Designing a minibinder against a bacterial protein tyrosine phosphatase

The target is a protein tyrosine phosphatase from a Gemmatimonadota bacterium.

Target sequence: MEKRSKIEQSFRLLFVCTGNTCRSPMAEVIARNEIEQRSWNSVEVRSAGIAAFDGAGASSGASRASEAHGLDLTGHRATFLTKEAVTWADLILVMSTSHLMSVAELGAGEISSLITSFADEREGQAISESVPDPVGGTEQEYLETFDLIKDLVNKVLQRIGRSGYK

Starting binder sequence: SKKARKRFIKEIIPVLLKYITEEEIEAFIAGKADVEKIIKRLSKRNPQVAKIILQLLERLKEELAALQ

The two are predicted to dock like this:
């Protein structure tokens, strides 16, 4: 049995989408970059997919959208959402209502929210809109989804920072 | 917007149908559903799922009313 020590009192944030090739990798790389730029030491970020094929790379659209903002997804390797990942997380942020149902079925509903609901501080209220899936869409749709996720992640991190994790 | 509202409705109906019947959805919208019975059934499977389904049903009702 492994126990977290005082020096490991970090906040563990997990982003979840379907394949872990587009929306959640973009959220992860944006969050990791923002944490680095803010010089935070107490927030760890991962991503996973409820139907991910382990080891798959990020989609080309997601990689190009990230590169347009100076972020690199070429090292991303998709990870299936396991109970171990759920146990790791302090907060799970999902991209859609379907994802929210899936994480609730894994027993993680109490620590899970739509990213839009959490960013707007409304997770106990009416269900917010999902983040659109750009897969199969245009480069512009990937860029728009990237920009939306960037805004949401900034709000998420501002909220987490107010809770004392930095 | 009306377009975003319609898109949201199209997204949540298939999610609801994985857990409850079309008849139960229609009854809920009409204010005739036995909500306690639906929630009890779903809670036996997973209480967290039951809570989310109720929130989605309430949101669906609000979104449909707003389109009138």

Binding was never measured, and all structures and effects described here are computed predictions.

The first variant changed binder Val49 to Lys in helix 4, where the valine lay against the target's Met101 and Ala104. Predicted binding was weaker, and the starting design remained the baseline. The variant could not be placed with confidence, probably because a long, charged side chain suits this nonpolar patch poorly.

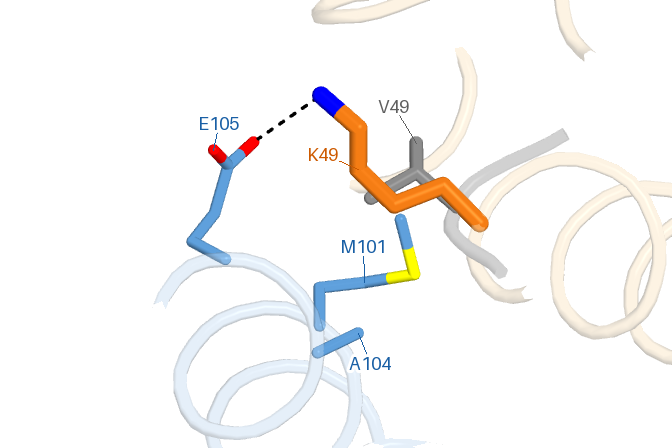
Val49 to Lys near target Met101, Ala104 and Glu105, with the old side chain gray, the new one orange and the target's residues blue. The close-ups each come from a single predicted structure, whose polar contacts are dashed; a bond that most other predictions lack is treated as absent in the text.

The next variant combined Glu11 to Ile, Gln48 to Asp and Arg59 to Leu. In helix 1, Glu11 had hydrogen bonded to target Thr97 and Ser130. In helix 4, Gln48 had touched target Gly109 and Glu110, hydrogen bonding to the glycine's backbone, while Arg59 bonded to the backbone of target Ile127. This variant badly underperformed in silico and was dropped. No reliable pose emerged. Lost hydrogen bonds and an acid beside target Glu110 were both plausible causes.

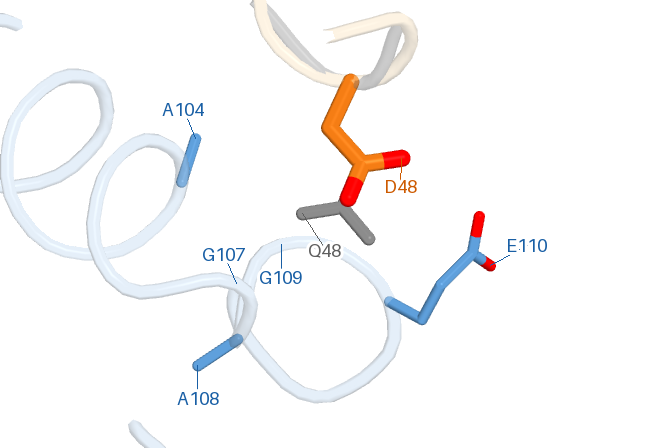
Gln48 to Asp, overlaid on the baseline pose, with target Ala104 and Gly107 through Glu110.

Glu11 to Arg was then tried with Val15 to Trp and Gln55 to Asp. Besides the glutamate's hydrogen bonds, these swaps involved Val15's packing against target Ser98 and Met101 and Gln55's against target Ile127. The set was expected to reduce affinity sharply and was discarded. Its placement was uncertain. Tryptophan may have been too bulky, but either new charge could also have mattered.

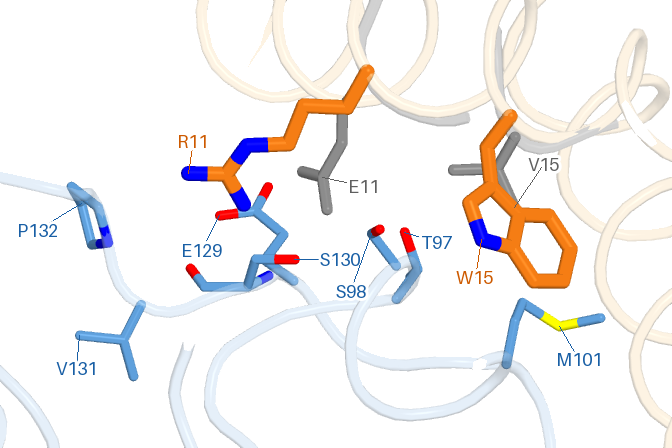
Glu11 to Arg and Val15 to Trp, overlaid on the baseline pose, near target Thr97, Ser98, Met101 and Ser130.

Another variant made Glu11 to Gln, Gln55 to His and Arg59 to Phe, altering the binder's partners for target Thr97, Ser130 and Ile127. Predicted binding was much weaker, so the baseline stood. No dependable complex was found. Phenylalanine cannot donate arginine's side-chain hydrogen bond, although its share of the loss was unknown.

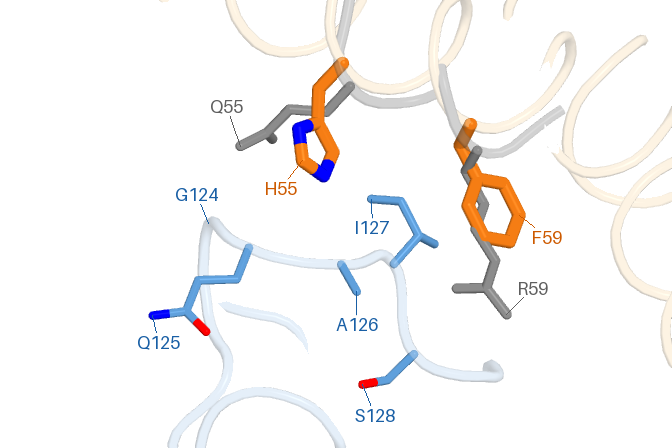
Gln55 to His and Arg59 to Phe beside target Gly124 through Ser128.

Leu56 to Asn changed a single helix 4 residue that rested on target Ile127. The swap was expected to reduce affinity greatly and was rejected. The binder no longer had a well-defined position, suggesting that this site needed a hydrophobic side chain. An amide is costly to bury without hydrogen bonding partners.

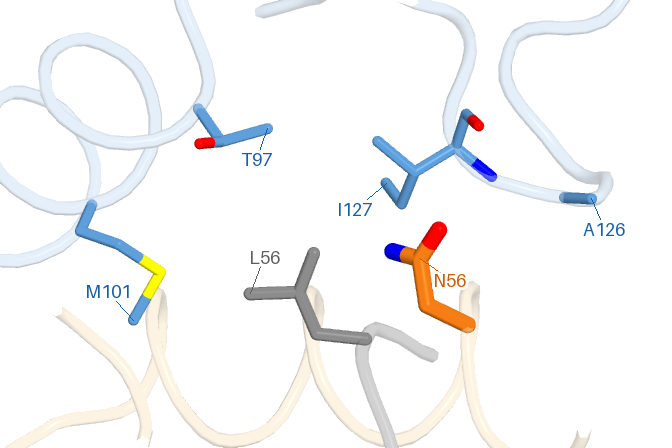
Leu56 to Asn, overlaid on the baseline pose, with target Thr97, Met101, Ala126 and Ile127.

Phe8 to Thr, Glu11 to His and Asn46 to Phe came together. Phe8, in helix 1, had leaned on target Glu129, Glu11 had bonded to target Thr97 and Ser130, and the loop residue Asn46 had hydrogen bonded to the backbone of target Ala104. The variant fell far below the baseline in silico and was set aside. Without a trustworthy pose, the loss of aromatic packing could not be separated from the polar changes.

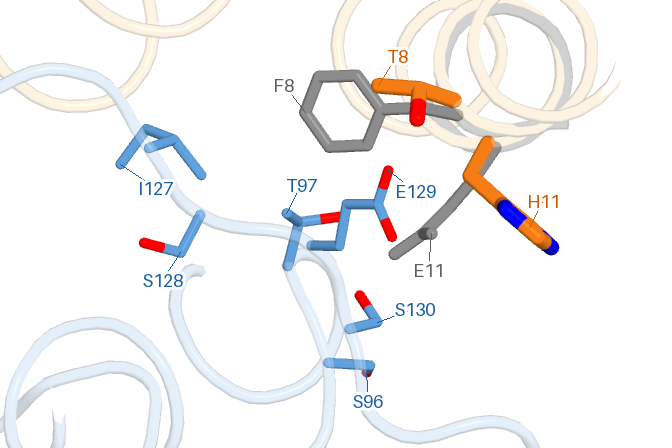
Phe8 to Thr and Glu11 to His, overlaid on the baseline pose, near target Thr97, Glu129 and Ser130.

Glu11 to Pro, Val49 to Thr and Arg59 to Tyr replaced the binder's hydrogen bonding partners for target Thr97, Ser130 and Ile127, along with the valine on target Met101 and Ala104. Predicted binding was far weaker, and none was kept. The pose was again unresolved. Proline may have disrupted helix 1, and threonine may have brought an unwelcome hydroxyl to a nonpolar patch.

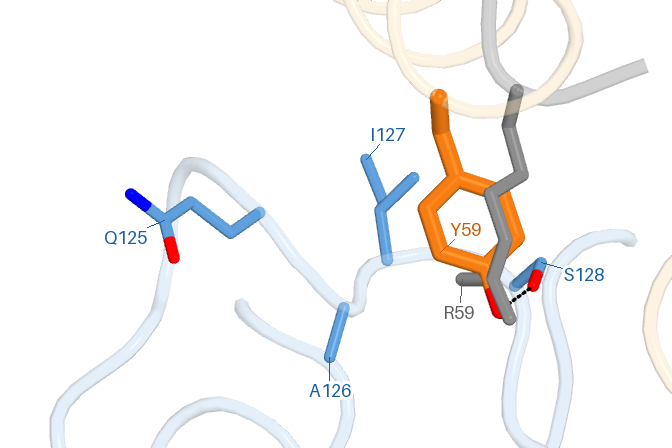
Arg59 to Tyr beside target Gln125 through Ser128.

Leu56 to Ile returned to the binder residue resting on target Ile127. This variant outperformed the starting design in silico and became the baseline. Ile56 touched both Thr97 and Ile127 of the target, perhaps because its branching fitted the gap between them. Elsewhere, binder Val15 gained packing on target Thr97 and binder Arg59 on target Ile127. Binder Glu11 lost its bond to Thr97, and binder Gln55 left Ile127.

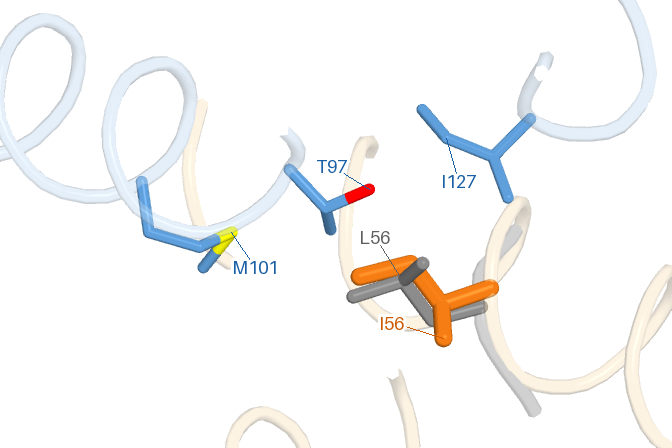
Leu56 to Ile with target Thr97, Met101 and Ile127.

Gln48 to Thr shortened a binder side chain lying against target Gly109 and Glu110. The swap was expected to enhance affinity and joined the baseline. Thr48 kept the glycine contact and hydrogen bonded to Glu110. Binder Lys51 gained a salt bridge to that glutamate and a hydrogen bond to target Gln125, which binder Ile52 now also touched. These gains apparently outweighed binder Arg59's lost contact with target Ala126 and lost salt bridge to target Glu129.

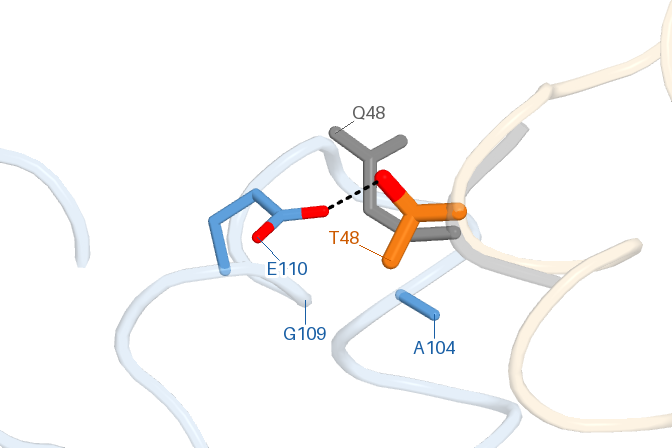
Gln48 to Thr with target Ala104, Gly109 and Glu110.

Ala4 to Arg and Pro14 to Ala, both in helix 1, were combined with Lys32 to Glu in a loop. None of the old residues touched the target consistently. Predicted binding was stronger, and all three swaps were carried forward. Arg4 lay against target Glu129 and formed a salt bridge with it, while Ala14 and Glu32 made no lasting contact. The bridge was a plausible contributor, but removing proline might also have steadied the helix, and no swap was tested alone.

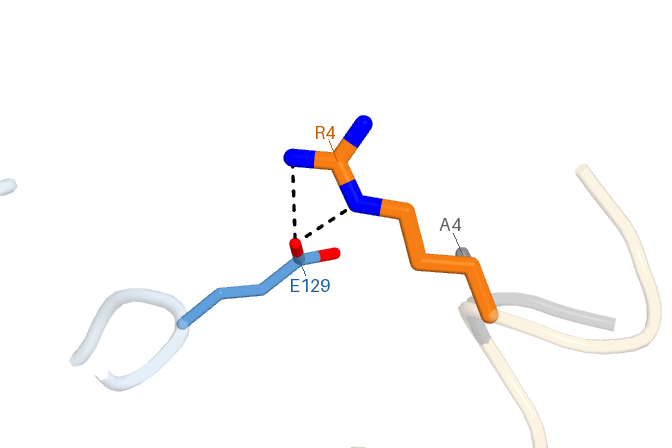
Ala4 to Arg with target Glu129.

Val49 to Lys was tried on this baseline, where the valine touched target Met101, Ala104 and Glu105. The variant underperformed by a wide margin in silico, so valine stayed. Lys49 retained only the Met101 contact and formed no salt bridge with Glu105. Compact nonpolar packing seemed to matter more here than a nearby opposite charge.

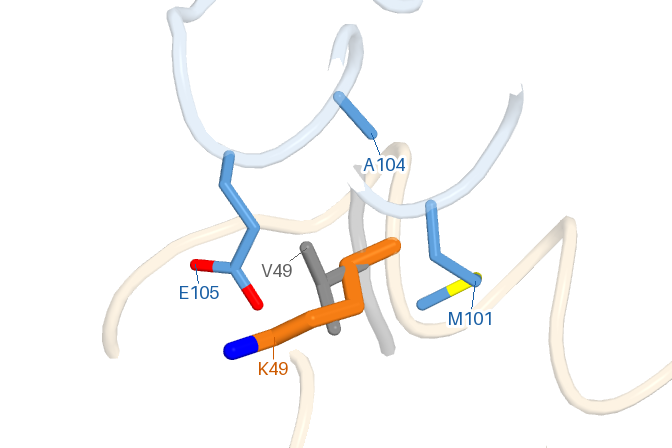
Val49 to Lys with target Met101, Ala104 and Glu105.

Tyr19 to Gly removed a helix 1 side chain that covered target Met101 and Glu105 and hydrogen bonded to the latter. A large drop in predicted affinity followed, and tyrosine was retained. No convincing pose remained. Glycine could supply neither ring packing nor a hydroxyl, and it may also have loosened the helix.

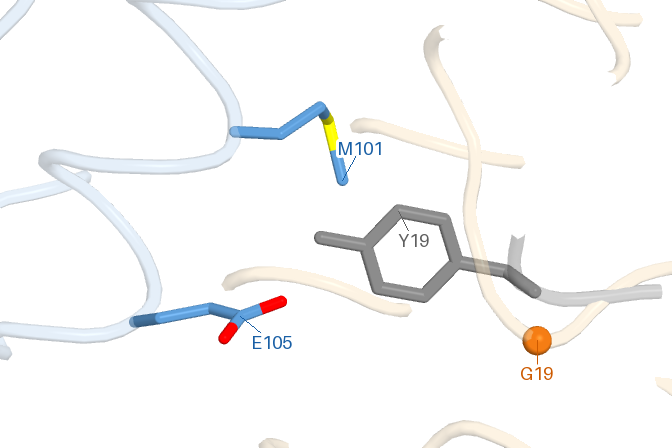
Tyr19 to Gly, overlaid on the baseline pose, with target Met101 and Glu105.

Glu11 to Asp, Ile53 to Val and Gln55 to Lys changed binder residues that met target Ser130, Met101 and Gln125, respectively. Predicted binding was much weaker, leaving the baseline unchanged. Asp11 had no stable contact and Val53 only grazed Met101, while Lys55 touched target Ile127 and hydrogen bonded to the backbone of target Glu123. The shortened side chains may have lacked reach, though the effects could not be separated.

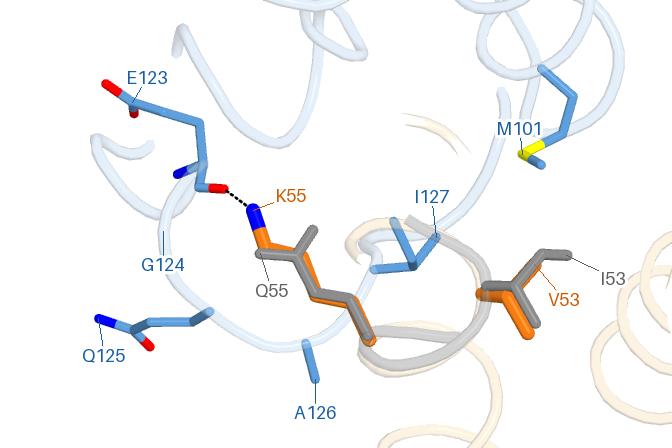
Ile53 to Val and Gln55 to Lys with target Met101 and Glu123 through Ile127.

Ile56 to Leu restored the original binder residue where isoleucine touched target Thr97 and Ile127. Predicted binding was essentially unchanged, and Ile56 stayed. Leucine now made the same contacts. The earlier advantage of isoleucine may therefore have depended on its surroundings, with hydrophobic character being the more consistent requirement.

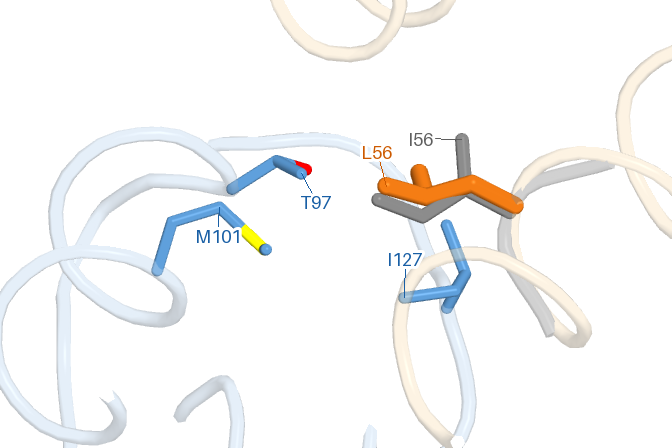
Ile56 to Leu with target Thr97, Met101 and Ile127.

Arg59 to Met replaced a binder residue that lay against target Ile127 and hydrogen bonded to its backbone, close to the like charge of target Arg122. The swap was expected to reduce affinity substantially and was not adopted. Met59 touched target Ala126 and Ile127 but lacked the hydrogen bond, and binder Gln55 lost contact with target Gln125. The bond was probably worth more than relief from repulsion, consistent with the earlier variants that removed this arginine.

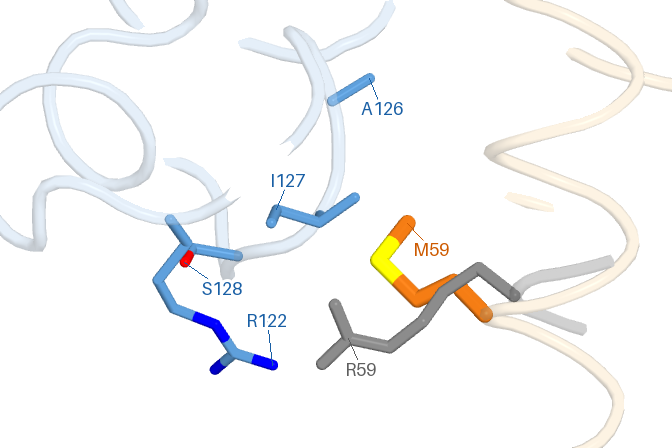
Arg59 to Met with target Arg122, Ala126, Ile127 and Ser128.

Ile52 to Val trimmed a helix 4 residue nestled against target Leu100, Met101 and Gln125. It underperformed in silico and was not kept. Valine touched the same residues, but binder Thr48 lost its hydrogen bond to target Glu110. The smaller side chain may have filled the space less well and shifted the helix.

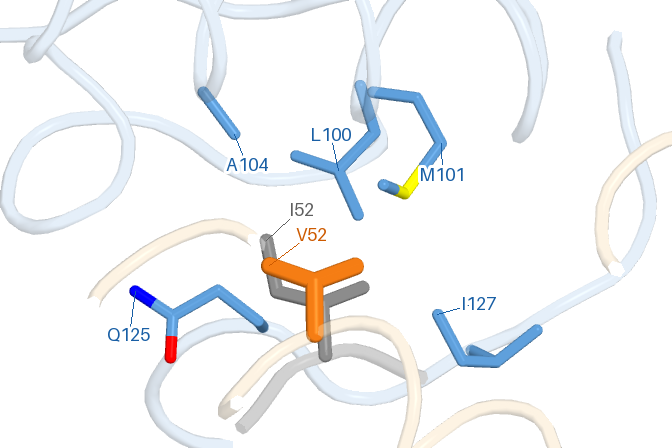
Ile52 to Val with target Leu100, Met101, Ala104, Gln125 and Ile127.

The best design carried Ala4 to Arg, Pro14 to Ala, Lys32 to Glu, Gln48 to Thr and Leu56 to Ile. It far outperformed the start in silico, with a confidently modelled interface.

Final binder sequence: SKKRRKRFIKEIIAVLLKYITEEEIEAFIAGEADVEKIIKRLSKRNPTVAKIILQILERLKEELAALQ

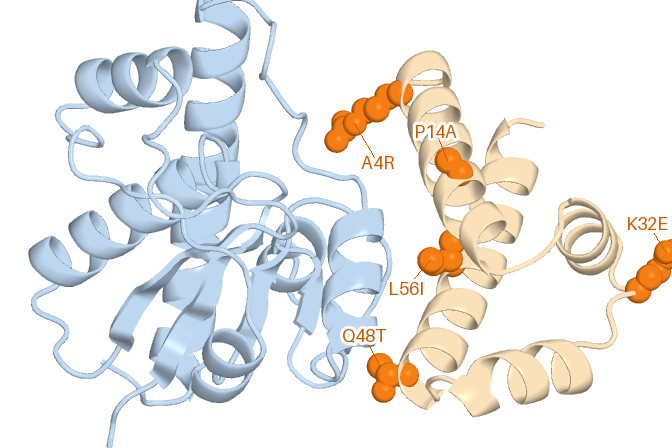
The final complex, with the target pale blue, the binder pale orange and side chains that differ from the start as orange spheres.

The predictions favored a hydrophobic surface over the target helix around Met101, supplied by binder Val15, Tyr19, Val49, Ile52 and Ile53, with Ile or Leu at binder position 56 reaching target Thr97 and Ile127. At the edges, they favored binder Tyr19 bonding to target Glu105, Thr48 and Lys51 engaging target Glu110, and Arg59 bonding to the backbone of target Ile127. Binder Arg4 and Phe8 at target Glu129, Glu11 at target Ser130 and Asn46 at target Ala104 also belonged to the preferred interface, though none was tested alone. The predictions argued against lysine at binder position 49, asparagine at 56, shrinking Ile52, stripping away Tyr19's side chain, or trading Arg59's hydrogen bond for nonpolar contact.